Minibinder replacements against a Lactiplantibacillus WxL protein

The target was a WxL domain-containing protein from Lactiplantibacillus.

Target sequence: MTTTDPNNPATNNTGTLTLDVAPKTIDFGTVTTSNAAKTYTAIGNYNQYLQVSDKRTTANGWQVNVKQDRTLTNASNNHVLTGAVIHLPQGTARNSLNEPASVADSNLVVAPSVSVTTADQVVFSAPNRAGVGKATSTNTWNAGAVTLSIPKLTAQVGNYTNNLVWTLVAATTN

Starting binder: MNDDDRSNEVEAENADPEDGRGRRRLRSRSTLKFLVASREEMEAAFEEWNAQEGGDSSPEERAERRRAFFAELRRRQQ

In silico complex, binder last:
Amino acid sequence: MTTTDPNNPATNNTGTLTLDVAPKTIDFGTVTTSNAAKTYTAIGNYNQYLQVSDKRTTANGWQVNVKQDRTLTNASNNHVLTGAVIHLPQGTARNSLNEPASVADSNLVVAPSVSVTTADQVVFSAPNRAGVGKATSTNTWNAGAVTLSIPKLTAQVGNYTNNLVWTLVAATTN
Amino acid sequence: MNDDDRSNEVEAENADPEDGRGRRRLRSRSTLKFLVASREEMEAAFEEWNAQEGGDSSPEERAERRRAFFAELRRRQQ
């Protein structure tokens, strides 16, 4: 119905196959500039998750892809953090039809990790097999497990932003 | 021409009355934020934080708060 989790807002998608929830923000906070190669951890000790609902009569699987819309870029001067990589951790897949629903669902596929690029990569999927991925499925990770690697001699003072784009596709890619 | 298709995907939220068809793409966005500050900016941030925590009680307390402030920043990086 309504969600009150501000970290994982409802998407307001409608239909029989929907991406119901995705994380709102991935926030690396403020760091002191450095010329050394660094890996930064996102702020937060709370769940981030994707939620998919599949209520189709002939559910034939689905997948969620992720990409970034651009490499991290300084909003003021358009400096690009070339070589910076956002890393998503392995999440835990669950399905509402399992008993109990809290146990990981081994039939769902979760990427062991994702190094995000501007090309779609599969992060979460249900193979086209009977019963897999029906009803409500989630892929959950800790916000603080998301990291950002920056190569040496790359960081410059600035405010950098981009978007992760999550795309649900009904067709399977097996 | 192909770029128009991607724009349509972004703008097509809930516009298509068909449900569950295999070709429809449903999208959502997460905003990523990352601020890189100079050493001077970080020192100023510490000063403002310290003032909000009740200000200086003694030079030694200030030094401990400063160490803690910057240690937390280092903990989040390698």

All structures and binding effects here were computed, not measured.

The first step replaced R with F at position 23 and F with I at position 34, both in the binder's second strand. With these in place, the binder was predicted to roughly match the incumbent, the best design so far, which stayed. F23 gained packing on the target's V169. The smaller I34 held the target's F28, V31, L148 and Y160 but lost Y40, L81 and I150, so gains and losses may have cancelled.

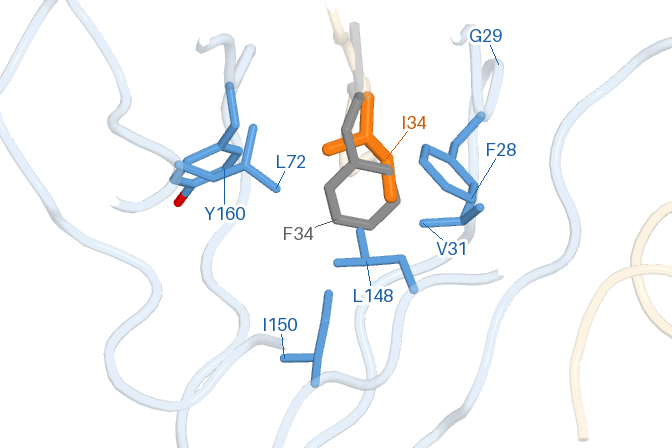
F to I at position 34 near target F28, V31 and Y160, with the old side chain gray, the new one orange and target residues blue. Dashes in these pictures mark polar contacts in a single prediction; the discussion ignores those that don't recur across predictions.

Next came L to M at position 26 and T to F at position 31, on the same strand. As far as predicted binding went, the pair was neutral, and neither was kept. Flexible M26 traded side-chain packing on the target's L168 for N13 and L17, while F31 added packing on target T161. Both retained their backbone hydrogen bonds.

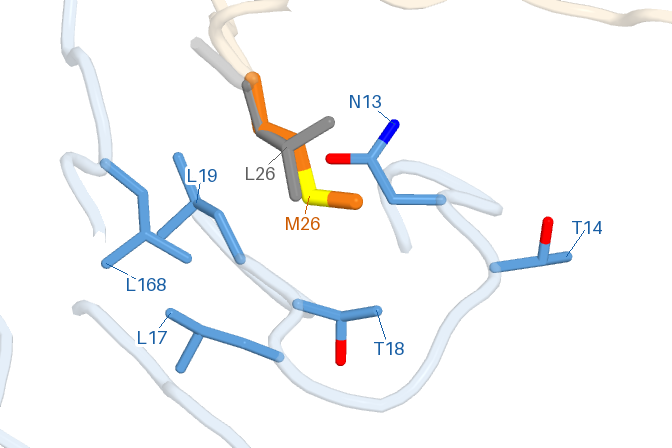
L to M at position 26, with target N13, L17, T18 and L168.

Step three combined L to V at strand position 32, K to I at position 33 and Q to N at position 77, in the tail. In this variant, the modelled bond with the target was about as strong as in the incumbent, which remained. V32 still filled the hydrophobic site around target I26, F28, L72 and I86. I33 lost target D27, and N77 rested on target Y40 as glutamine had.

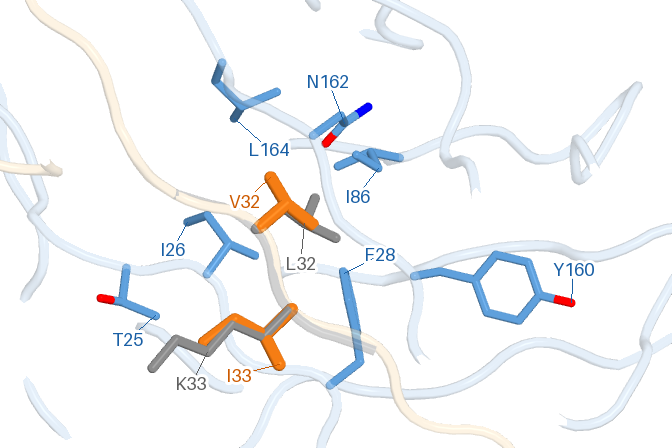
L to V at position 32 and K to I at position 33, with target T25, I26, F28 and I86.

Step four paired F to I at position 34 with M to L at position 42, in the first helix. The predicted outcome was no real change in binding, and the incumbent stood. I34 again lost target L81 and I150, and L42 lost target T30. Both sites apparently tolerated a shorter hydrophobic side chain.

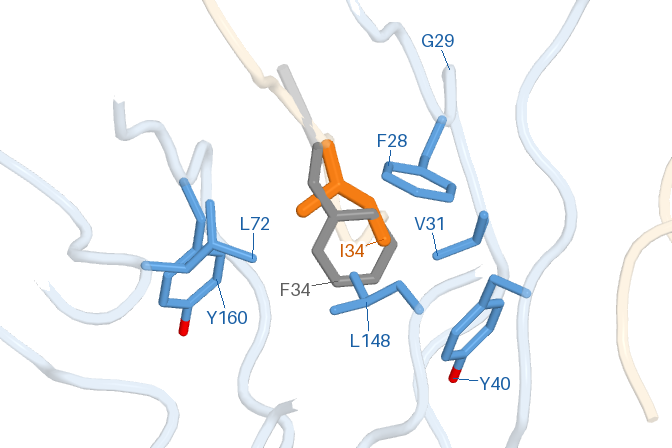
F to I at position 34, with target F28, V31, Y40 and L148.

Step five made T to F at position 31 and Q to S at position 77. The model said they strengthened the interface, and this became the incumbent. The F31 ring lay on target T161, S77 stayed against target Y40, and binder M42 picked up target V31. F31 had made the same contact in the neutral second step, so that contact alone did not explain the gain.

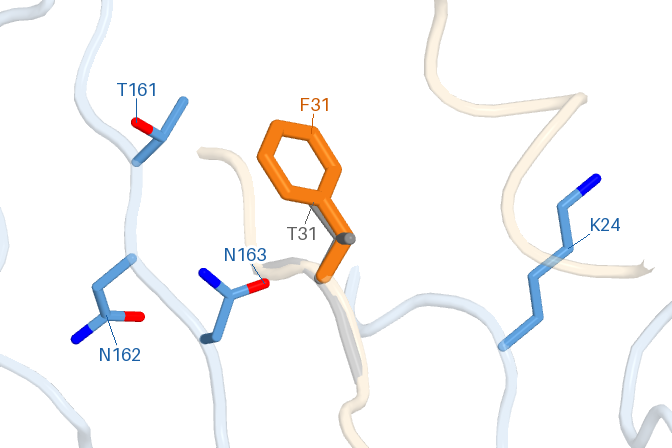
T to F at position 31, with target K24 and T161.

Step six tried R to F at position 23 with L to M at position 26. With both in place, the binder appeared in the prediction to match the incumbent, and they were dropped. F23 covered target L17, L168, V169 and A170, where arginine had only grazed the last two. M26 exchanged packing on target L168 for T18.

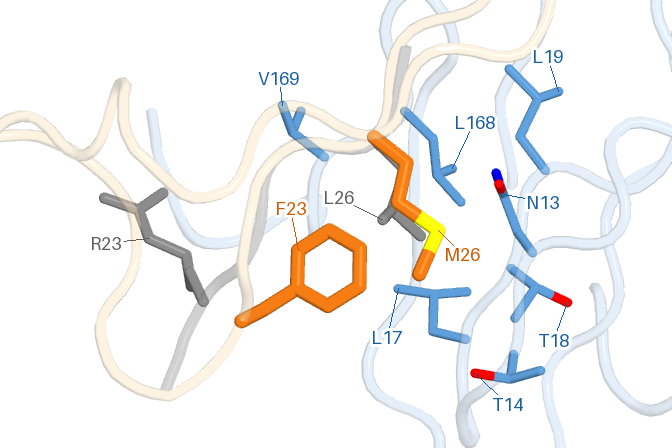
L to M at position 26 and R to F at position 23, with target L17, T18, L168 and V169.

Step seven introduced A to I at position 37, ending the strand, and R to I at position 39, in the first helix. For predicted binding, this was severely detrimental, and it was discarded. A37 had made backbone hydrogen bonds to target V31 and T33, while R39 had only brushed target T32. The variant could not be placed reliably, so crowding by a branched side chain at the strand's end was only a guess.

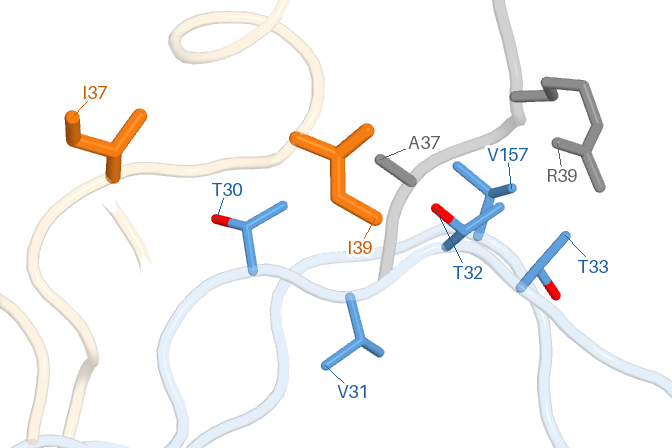
A to I at position 37 and R to I at position 39, laid onto the earlier pose near target V31, T32 and T33.

Step eight brought D to S at loop position 19 and, along the strand, L to M at position 26, L to V at position 35 and V to L at position 36. This variant's computed bond with the target was stronger than the incumbent's, and it took over. S19 made no steady contact, M26 again reached target T18, and V35 kept leucine's contacts. The longer L36 traded target T33 and V157 for A155, and binder L73 met target V31. Better packing at this end possibly helped, though no replacement was isolated.

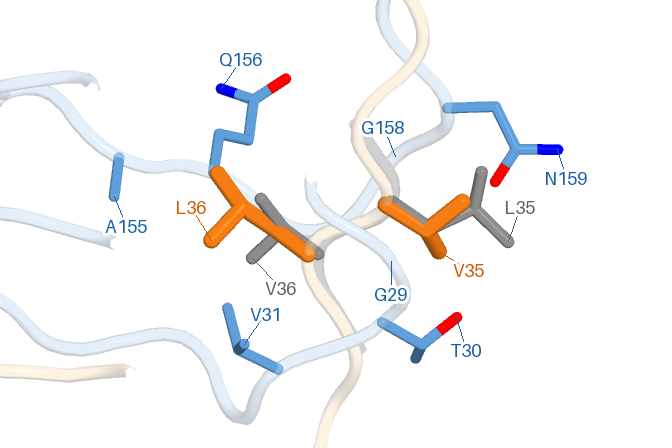
V to L at position 36 and L to V at position 35, with target T30, A155, Q156 and N159.

Step nine joined F to I at position 34 with A to H at position 45, in the first helix. The outcome was a predicted gain in binding, and both were kept. H45 reached target T30, which alanine had not. I34 gave up target L81 and I150, but now binder L36 took them over. That handover may explain why I34 fared better here than beside V36, although H45 could also have contributed.

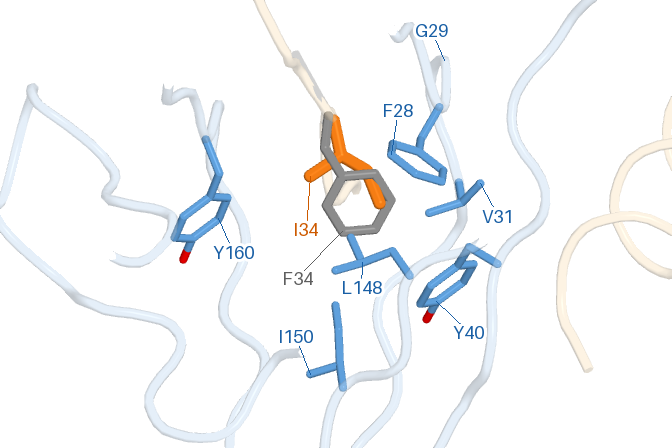
F to I at position 34, with target F28, V31, L148 and I150.

Step ten made M to T at position 26 and R to Q at position 76, in the second helix. The model said these greatly weakened the interface, so the incumbent stayed. T26 gained a hydrogen bond to the backbone of target L19 but stopped packing on T18. Q76 still bonded to target T41 but lost arginine's packing on T41 and I43 and its hydrogen bond to the F28 backbone. Either shorter side chain may have lacked the necessary reach.

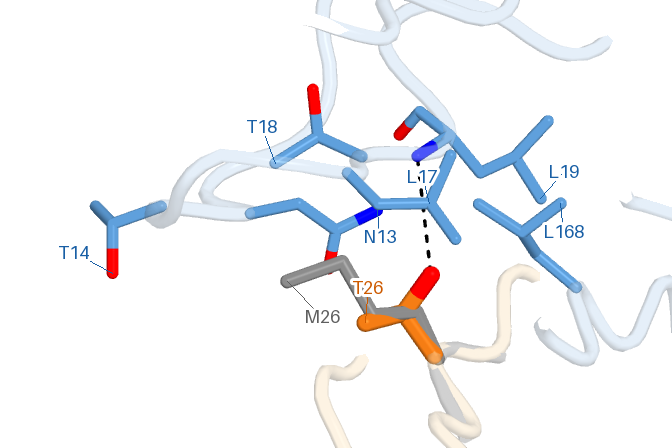
M to T at position 26, with target N13, T18 and L19.

Step eleven combined R to Y at strand position 27, S to R at loop position 38 and R to H at position 39. With these in place, the binder was predicted to fall far short of the incumbent, and they were dropped. The pose changed. Y27 escaped the like charge of target K67 but lost its hydrogen bond and packing with T167, while R38 and H39 made no steady contact. The culprit remained unclear.

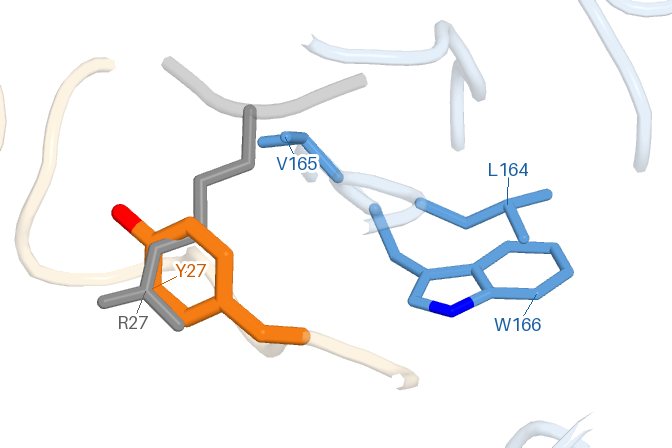
R to Y at position 27, with the old binder laid onto the new pose near target V165 and W166.

Step twelve made A to V at position 12, in the first strand, R to F at position 23 and R to Y at position 24. For predicted binding, the set was beneficial, and it became the incumbent. V12 only skimmed target N13, and F23 lay on target A170 and A171. Where arginine had made glancing contact, Y24 packed on target L17 and L168 and hydrogen-bonded to the backbones of L17 and A170. Binder D4 also formed a salt bridge with target R70. Since F23 had appeared in two neutral steps, Y24 was a plausible but unproven contributor.

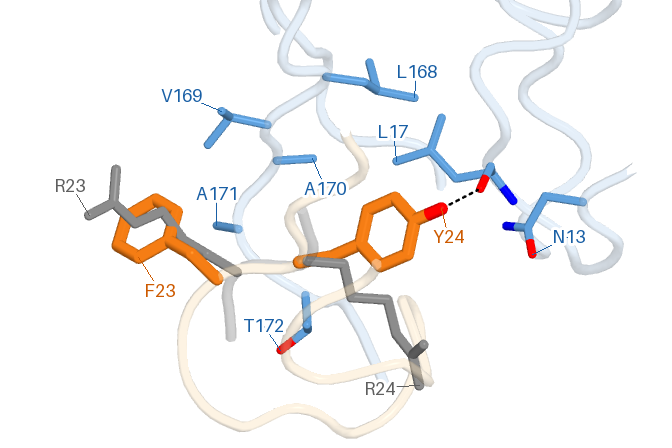
R to Y at position 24 and R to F at position 23, with target L17, L168, A170 and A171.

Step thirteen changed four strand residues: F to R at position 23, S to V at position 28, K to R at position 33 and V to F at position 35. This variant's modelled bond with the target was weaker than the incumbent's, and it was set aside. V28 gained target T11, L19 and A22, R33 formed a salt bridge with target D27, and F35 added target G158. However, R23 lost the ring's packing, and binder D4 and R6 let go of target R70 and N163. Those losses perhaps outweighed the additions.

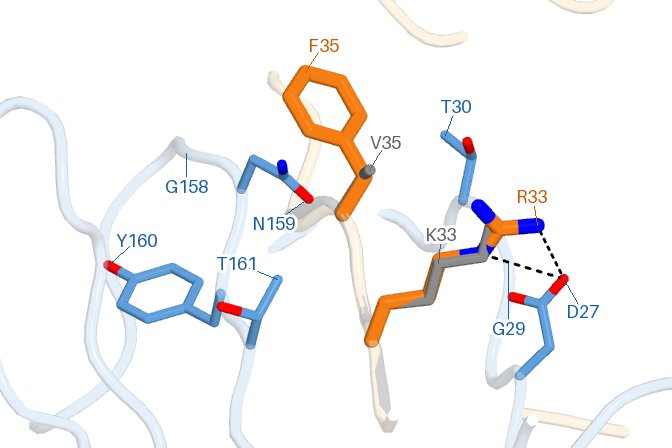
K to R at position 33 and V to F at position 35, with target D27, T30, G158 and N159.

Step fourteen made M to L at position 26, F to T at position 31, V to A at position 35 and L to G at position 36. The predicted outcome was a large loss of binding, and the incumbent held. The strand slipped by two residues, with L26 bonding to target W166 instead of L168 and T31 leaving target K24 for F28. A35 and G36 lost the earlier packing, including target L81, I150 and Y160. Removing those anchors probably loosened the alignment.

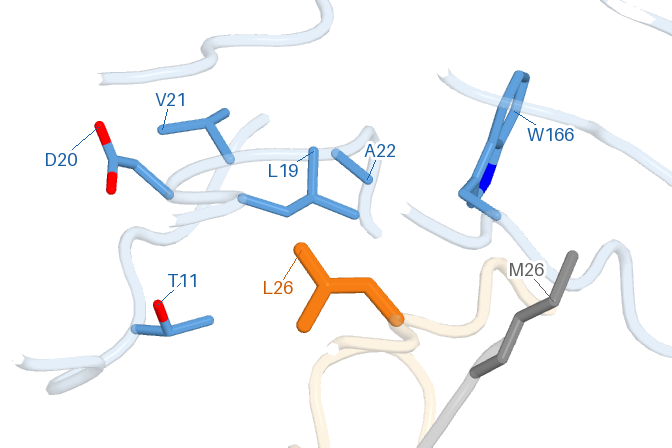
M to L at position 26, with the old binder laid onto the new pose near target L19, V21 and W166.

Step fifteen tried S to Q at position 19 and V to H at position 35. The model said they weakened the interface, and neither was kept. H35 added hydrogen bonds to target G158 and N159, but Q19 lost serine's backbone bond to target T173. Binder D4 and R6 again detached, suggesting that losses in the loops mattered more.

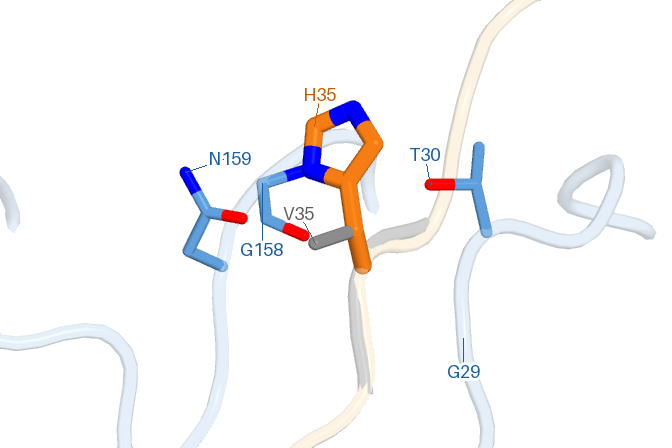
V to H at position 35, with target T30, G158 and N159.

The best design came from step twelve and was predicted to bind far better than the start, with a confidently modelled interface.

Final binder: MNDDDRSNEVEVENADPESGRGFYRMRSRSFLKIVLASREEMEAHFEEWNAQEGGDSSPEERAERRRAFFAELRRRSQ

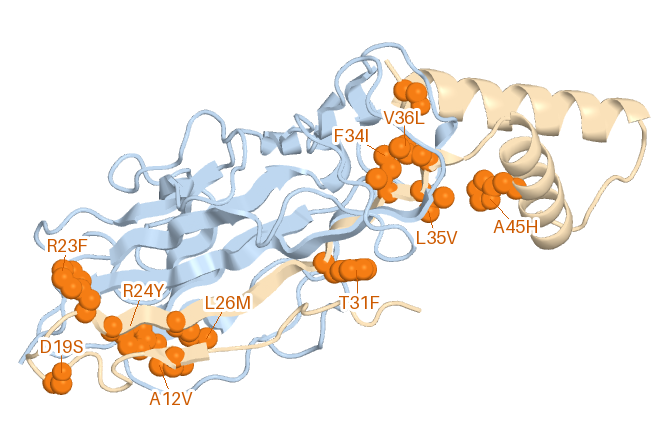
The final complex, with the target pale blue, the binder pale orange and side chains changed from the start as orange spheres.

Overall, the predictions favored a binder strand spanning positions 23 to 37, hydrogen-bonded through its backbone to the target's K24 to T33 and G158 to A170 stretches. On the binder, they favored hydrophobic anchors: L or V at 32, I at 34 paired with L at 36, and M or L at 26. The best design also had aromatics at 23, 24 and 31, arginines at 27 and 76, and small residues at 19, 35 and 37, with D4 reaching target R70. Although these were all tested in combinations, the predictions argued against stripping side chains from 35 and 36, shortening 26 and 76, adding bulk at 37 and 38, or gaining local polar bonds at the expense of loop contacts.